A tryptophan in a loop offers a broad aromatic face at this site, with a nearby leucine and several acidic side chains for company. The target is a bacterial cysteine-rich CPCC domain-containing protein, and the binder is a helical minibinder of 64 residues.

Target: MNEPHPCPCCGYLQFSEPPGSYDICPICFWEDDGLQLEFATTLEGGANHITLLEAQRNYRRFGACVESMRASVRAATSDDARDPTWRPIDPEQDSFADWDEDARERAPAGADRYYWRPTFWRRAR

Starting binder: DFFDEIKKQFEEAVNAKDREKSLLEFLDILKKEMKEAVKEPKTPESKKISKFLHKMFEESRNLL

The predicted pose of the binder on its target:
């Protein structure tokens, strides 16, 4: 059984693959660029023009990751499953790799890449 | 062209005697290209370039 994967911008289980599929979430229009999840507060100009942090703020404000795509998304309904642990980025709590630093900071192979989970690879103990 | 040149550099890194060092150097090249790409106007063509660079970066990193 393939388990659905969360869109990190809206939390809904809309992706059939782990991060990096480049599929487009139908609820918020976020394109699944795995580097933009990893460097969520600093990396812009990938599959999405803006950072994940900004995309989440936009979704909260007007229902899509970017304003130009508001008419192209569908609103979530009670039939849409969401990762129950998902939450927006909290800059004070969450630790992300910084795209402007040396490339030495990267997730190890097999690491949990979802920042909101206790198993996240950058989770401080 | 640009895509062909990047693919050529990838193949050179993968086939290098010190593959790990060469892949790390190639990732630095890709990062510089990605930083330059973000300065371009937002067009379908510039998005293609940015996505290509992101995919190449991920693929190269996965080989380390």
């Amino acid at each position: 059984m393939n388990e659905p994967h969360p869109c990190p911008c809206c939390g809904y289980l809309q992706f059939s693959e782990p991060p990096g599929s480049y599929d487009i979430c139908p609820i918020c229009f976020w394109e699944d660029d795995g580097l933009q999840l990893e460097f969520a507060t600093t990396l812009e100009g990938g599959a999405n023009h803006i950072t994940l942090l900004e995309a989440q703020r936009n979704y909260r404000r007007f229902g899509a990751c970017v304003e130009s795509m508001r008419a192209s998304v569908r609103a979530a309904t009670s039939d849409d499953a969401r990762d129950p642990t998902w939450r927006p980025i909290d800059p004070e709590q969450d630790s992300f790799a910084d795209w402007d630093e040396d490339a030495r900071e990267r997730a190890p192979a097999g690491a949990d890449r979802y920042y909101w989970r206790p198993t996240f690879w950058r989770r401080a103990r | 062209d640009f895509f062909d040149e990047i693919k050529k550099q990838f193949e050179e890194a993968v086939n290098a005697k010190d593959r790990e060092k060469s892949l790390l150097e190639f990732l630095d090249i890709l990062k510089k290209e990605m930083k330059e790409a973000v300065k371009e106007p937002k067009t379908p063509e510039s998005k293609k370039i940015s996505k290509f660079l992101h995919k190449m970066f991920e693929e190269s990193r996965n080989l380390l």

Every structure and binding outcome here is computed, not measured. The binder presents its second and third helices to the target. Each round makes several swaps in the parent sequence, the best design so far.

## Round 1

Binder Leu24 grazes target Arg104, while Glu40 has no lasting contact. What do L24F and E40M do?

Result: They are predicted to improve binding and enter the parent sequence. Phe24 rests against Arg104, whereas Met40 makes no steady contact. An aromatic ring suits arginine's flat cationic group, which may explain the gain.

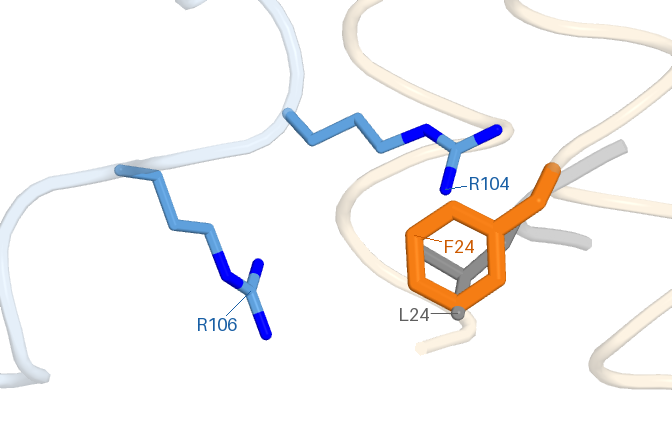
L24F near target Arg104 and Arg106, with the old side chain gray, the new orange and target residues blue. Each close-up shows one of several predicted models, with close polar atoms joined by dashes; the text follows the consensus of the predictions, so the two can differ.

## Round 2

Next come F24W, F57V and N62V. Phe24 meets target Arg104, Phe57 lies against Leu35, Trp99 and Ala103, and Asn62 hydrogen-bonds to Arg106. How does the binder respond?

Result: This trio is predicted to impair binding severely, and no reliable complex emerges. Valine probably underfills the hydrophobic space at 57, and it cannot make a side-chain hydrogen bond at 62.

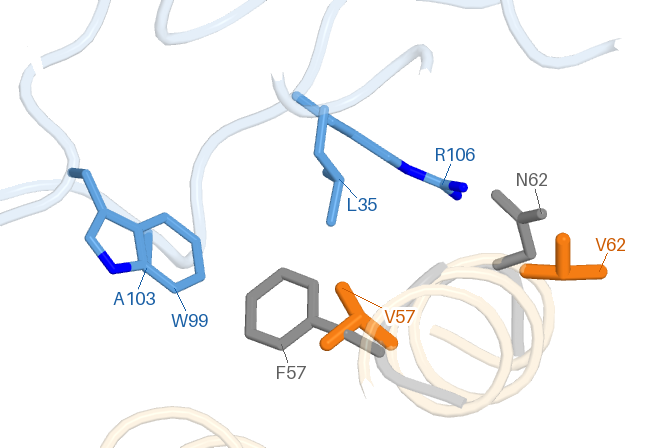
F57V and N62V overlaid on the parent pose, with target Leu35, Trp99, Ala103 and Arg106.

## Round 3

Lys35 brushes target Trp99 and Asp100. His54 hydrogen-bonds to Asp33 and Gly45 amid Leu35, Leu43 and Gly46, while Arg61 pairs with Glu38 and contacts Glu105 and Arg106. What about K35R, H54F and R61K?

Result: Binding is predicted to be greatly impaired, with the docking uncertain. Phenylalanine may be too bulky at 54, and lysine offers fewer hydrogen-bond donors than arginine.

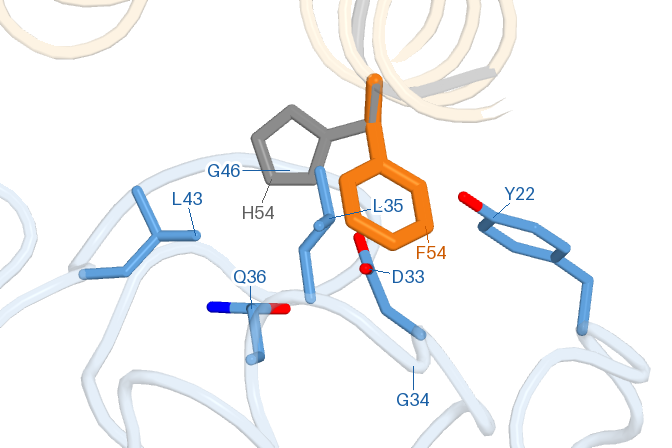
H54F overlaid on the parent pose, with target Asp33, Leu35, Leu43 and Gly46.

## Round 4

Lys42 leans on target His49, and Phe57 on Leu35, Trp99 and Ala103. Where do K42D and F57Y lead?

Result: The pair is predicted to impair binding. The binder docks differently, with Asp42 against target Arg106 and Tyr57 beside Tyr22 and Ala47, hydrogen-bonded to Glu31. These contacts apparently do not compensate for leaving the hydrophobic patch.

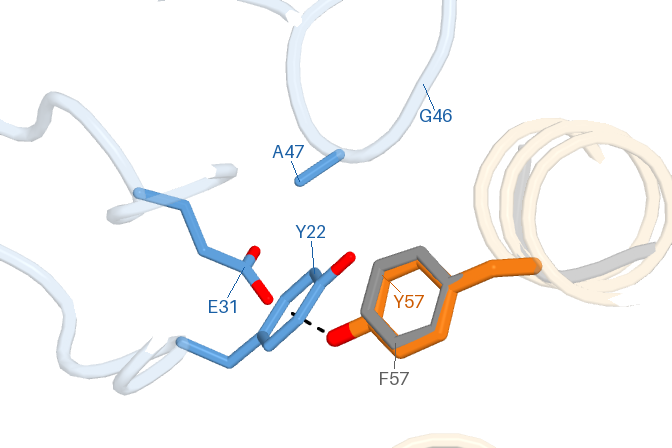
F57Y with target Tyr22, Glu31 and Ala47, the parent overlaid on the variant's pose.

## Round 5

Lys31 lies on target Trp99 and Ala103, hydrogen-bonding to the tryptophan's backbone. Lys42 touches His49, Ser50 touches Gly46, and Arg61 pairs with Glu38. How do K31F, K42Y, S50G and R61K fare?

Result: Together they are predicted to impair binding. Tyr42 keeps target His49, Lys61 keeps the salt bridge, and Gly50 only skims the surface. Phe31 still covers Trp99 but cannot hydrogen-bond to it, a plausible cost, and binder His54 loses its bond to target Gly45.

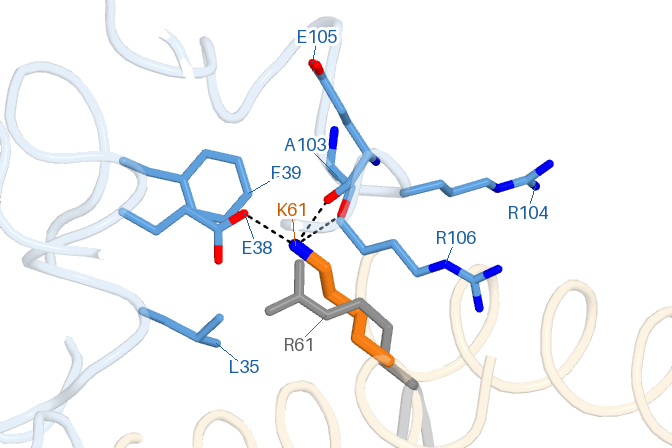
R61K with target Glu38, Ala103, Glu105 and Arg106.

## Round 6

Again Ser50 sits against target Gly46 and Arg61 pairs with Glu38. What happens with S50H and R61K?

Result: The swaps are predicted to impair binding sharply, leaving no dependable pose. Since Lys61 kept its salt bridge in round 5, histidine crowding the target's glycine loop is the likelier cause.

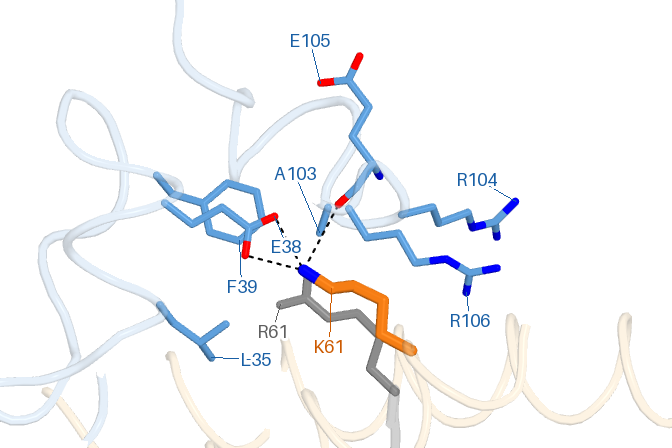
R61K with target Glu38, Glu105 and Arg106.

## Round 7

Met34 rests on target Trp99, Lys47 pairs with Glu31 and bonds to the Ala47 backbone, and Ser50 meets Gly46. What follows from M34Q, K47R and S50G?

Result: The set is predicted to improve binding and is carried forward. Gln34 stays on target Trp99 and adds hydrogen bonds to it and the Glu44 backbone. Arg47 keeps lysine's contacts and reaches target His49, whose hydrogen bond to the backbone of binder Thr43 is also new. The added bonds probably help, and Gly50 may give the loop room.

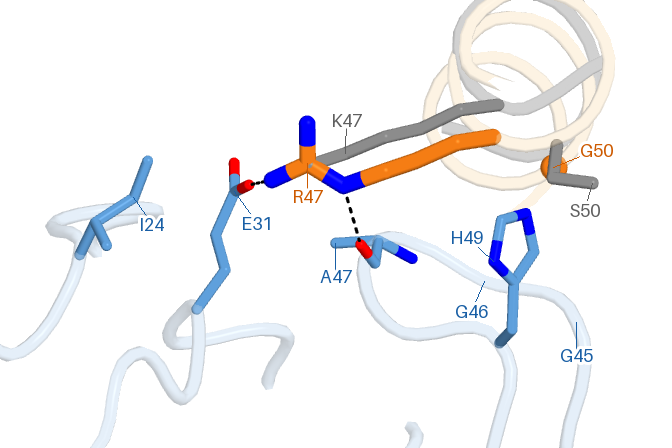
K47R and S50G with target Glu31, Gly46, Ala47 and His49.

## Round 8

Lys42 touches target His49, Lys48 has no regular partner, and Phe57 covers Leu35, Trp99 and Ala103. What do K42D, K48A and F57Y bring?

Result: They are predicted to impair binding heavily. As in round 4, the binder reorients, with Asp42 at target Arg106 and Tyr57 bonded to Glu31, while Ala48 stays clear. The shared pair seems to favor this alternative arrangement.

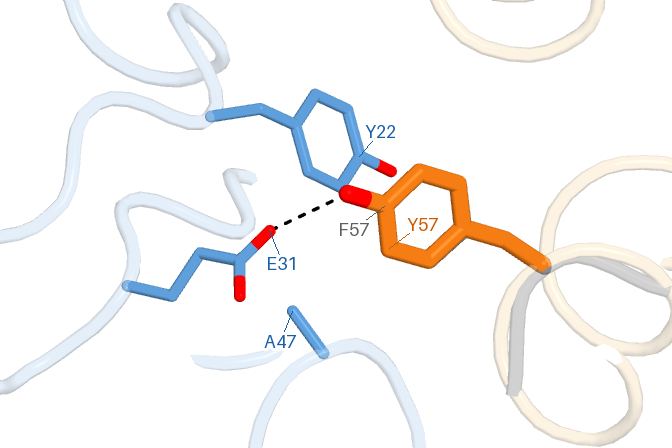
F57Y with target Tyr22, Glu31 and Ala47, the parent overlaid on the variant's pose.

## Round 9

Phe24 meets target Arg104, Lys42 meets His49, and Phe57 meets the Trp99 patch. What if F24L accompanies K42D and F57Y?

Result: Binding is predicted to be badly impaired, and the binder finds no settled position. The recurring pair is again suspect, though neither member has been tested apart so far.

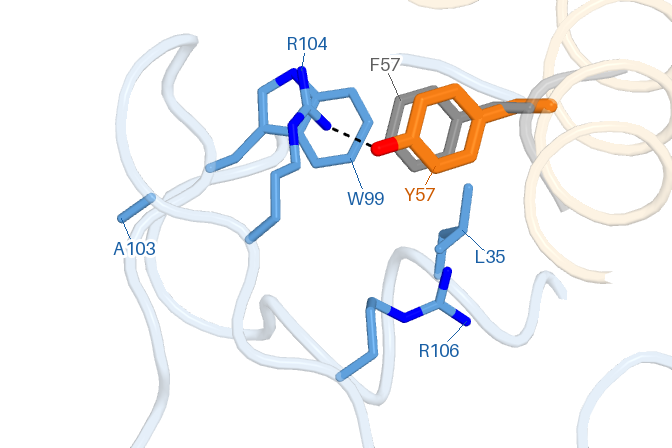
F57Y with target Leu35, Trp99 and Ala103.

## Round 10

Lys51 forms a salt bridge with target Glu31, His54 hydrogen-bonds to Asp33, and both Lys51 and Lys55 lie along Tyr22. How are K51M, H54D and K55W received?

Result: This combination is predicted to impair binding drastically, with no trustworthy pose. Charge is a likely reason, as the binder loses positive groups facing an acidic surface and places an aspartate near target Asp33.

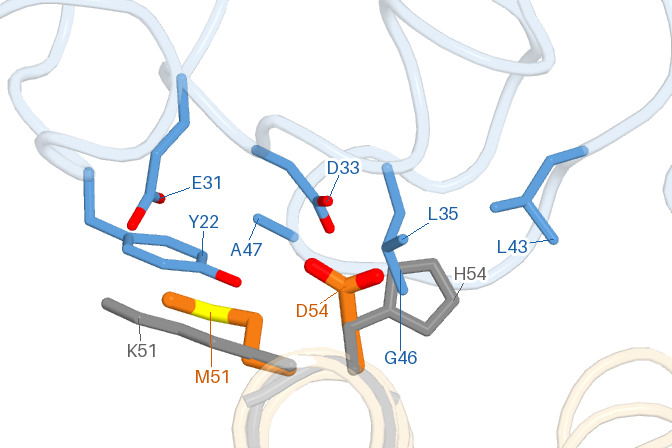
H54D and K51M overlaid on the parent pose, with target Tyr22, Glu31 and Asp33.

## Round 11

Arg47 and Arg61 pair with target Glu31 and Glu38 respectively, and Phe57 spans Leu35, Trp99 and Ala103. What comes of R47S, F57L and R61W?

Result: These swaps are predicted to impair binding substantially. Ser47 hardly reaches the target, Leu57 loses Ala103, and Trp61 merely rests on Arg106. Losing the salt bridges and their accompanying backbone hydrogen bonds probably matters most.

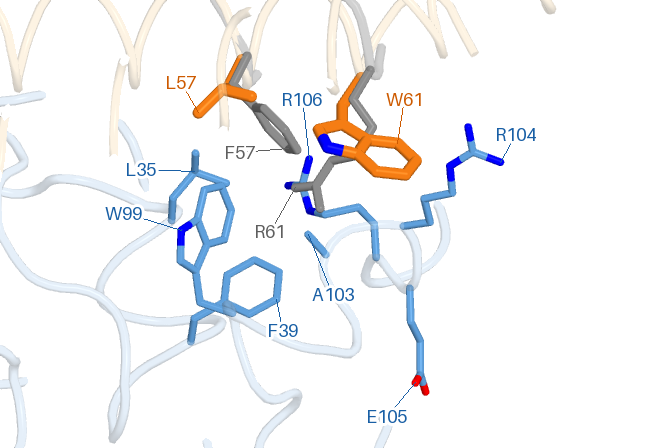
R61W and F57L with target Leu35, Trp99, Ala103 and Arg106.

## Round 12

Thr43 bonds through its backbone to target His49, Phe57 covers the Trp99 patch, Glu58 hydrogen-bonds to Tyr22, and Leu64 grazes Arg106. What about T43S, F57I, E58Y and L64M?

Result: The group is predicted to impair binding strongly. Tyr58 finds hydrogen bonds to target Pro19 and Arg113, and the Met64 backbone bonds to Arg106. However, Ser43 loses the His49 bond, Ile57 loses Ala103, and Asn62 releases Arg106, suggesting that the new contacts cannot replace the old.

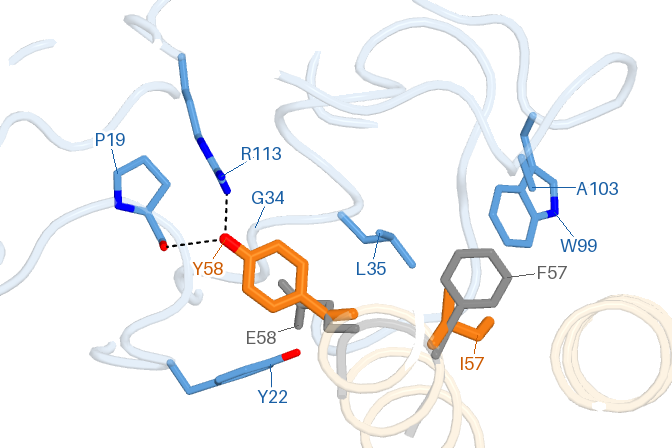
E58Y and F57I with target Pro19, Tyr22, Leu35, Trp99 and Arg113.

## Round 13

Lys17 has no steady partner, and Phe57 touches target Leu35, Trp99 and Ala103. What is the effect of K17E and F57Y?

Result: Binding is predicted to be essentially unchanged, so the parent sequence stays. Glu17 makes no lasting contact, and Tyr57 holds target Leu35 and Trp99, though not Ala103. Tyrosine evidently can fit here, so its earlier losses probably depend on the accompanying swaps.

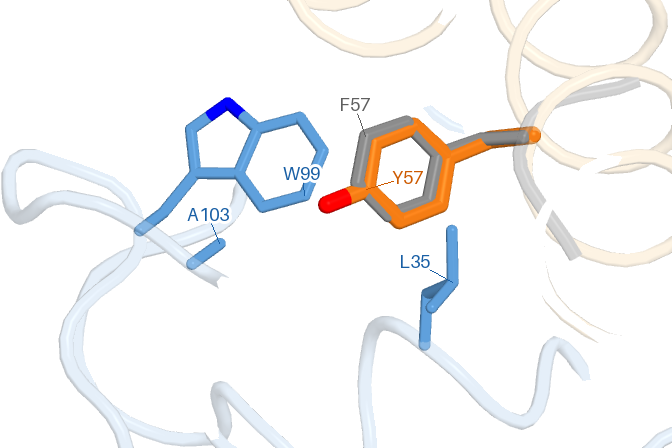
F57Y with target Leu35, Trp99 and Ala103.

## Round 14

Val38, Lys42 and Lys55 rest on target Glu44, His49 and Tyr22 respectively. How do the aromatic swaps V38F, K42Y and K55Y play out?

Result: They are predicted to impair binding markedly. The binder shifts, none of the new rings holds a contact, and Thr43 and Arg47 let go of target His49. The added bulk may fit this edge poorly.

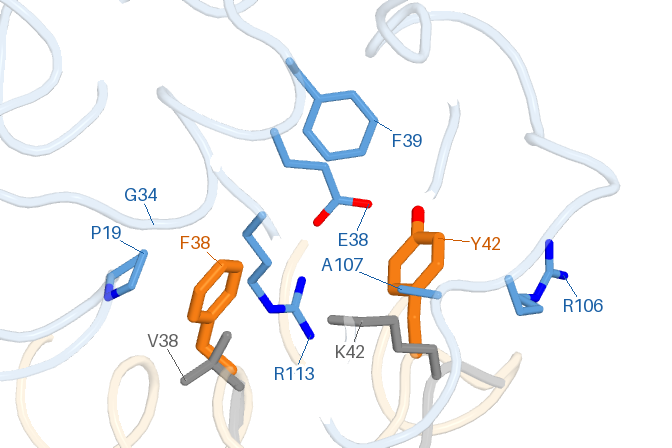
V38F and K42Y with target Glu38, Phe39 and Arg106, the parent overlaid on the variant's pose.

## Round 15

Asp1 has no steady partner, Phe24 meets target Arg104, and Lys42 meets His49. His54 hydrogen-bonds to Asp33 beside Leu35 and Leu43. What do D1S, F24L, K42D and H54L do?

Result: The set is predicted to improve binding and becomes the parent sequence. Ser1 stays free, while Leu24 and Asp42 keep their predecessors' partners. Leu54 gives up target Asp33 but nestles among Leu35, Leu43, Gly46 and now Trp99. Binder Lys31 and Gln34 gain bonds to the target backbone, and Met40 takes over the His49 bond from Thr43.

Better hydrophobic packing at 54 is a plausible explanation, though no swap is isolated. F24L and K42D, both part of round 9's loss, are tolerated in this company.

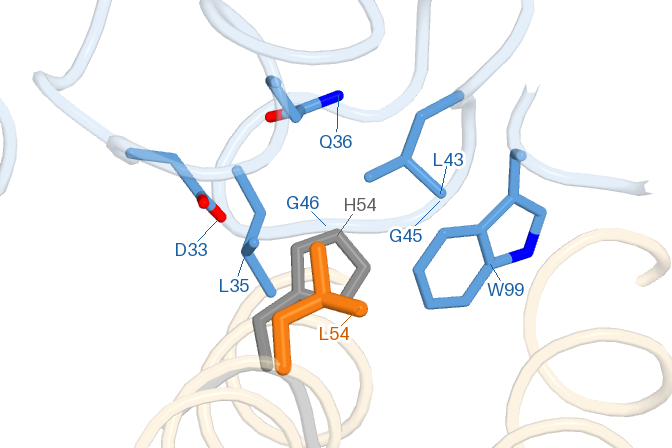
H54L with target Asp33, Leu35, Leu43, Gly46 and Trp99.

## Round 16

Leu27 brushes target Arg104, Asp42 touches His49, Gly50 skims the glycine loop, and Lys51 pairs with Glu31. What happens with L27P, D42N, G50N and K51Y?

Result: They are predicted to impair binding severely, and the pose becomes unreliable. Proline may disrupt the second helix, asparagine may crowd the loop at 50, and tyrosine cannot form the salt bridge.

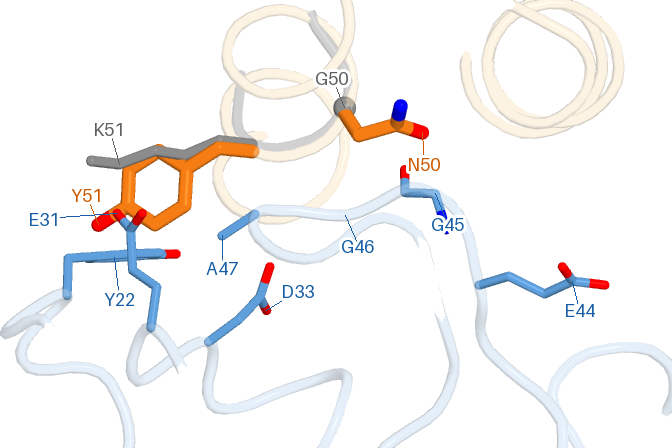
K51Y and G50N overlaid on the parent pose, with target Tyr22, Glu31, Gly45 and Gly46.

## What the target wants

The best design comes from round 15 and is predicted to bind far better than the start, with a confidently modelled interface.

Final binder: SFFDEIKKQFEEAVNAKDREKSLLEFLDILKKEQKEAVKMPDTPESRKIGKFLLKMFEESRNLL

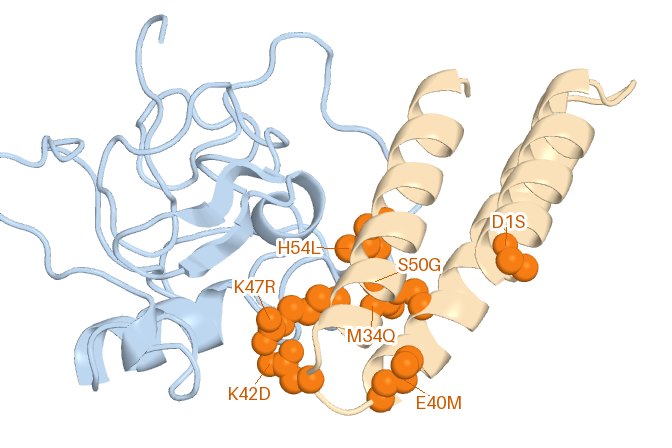
The final complex, with the target pale blue, the binder pale orange and side chains that differ from the start as orange spheres.

The predictions favor a hydrophobic center against target Leu35, Leu43 and Trp99, with leucine at binder position 54 and phenylalanine, or sometimes tyrosine, at 57. Around Trp99, they favor side chains that both pack and hydrogen-bond, namely binder Lys31 and Gln34. Salt bridges flank this center, joining binder Lys51 to target Glu31, Arg61 to Glu38, and Asp28 to Arg104. Position 50 appears to need a very small residue against the target's glycine loop.

Because swaps come in groups, the cautions are inferences. The predictions disfavor bulk at 38, 50 and 55, smaller side chains at 57, aspartate or phenylalanine at 54, loss of positive charge at 51 or 61, and Asp42 combined with Tyr57.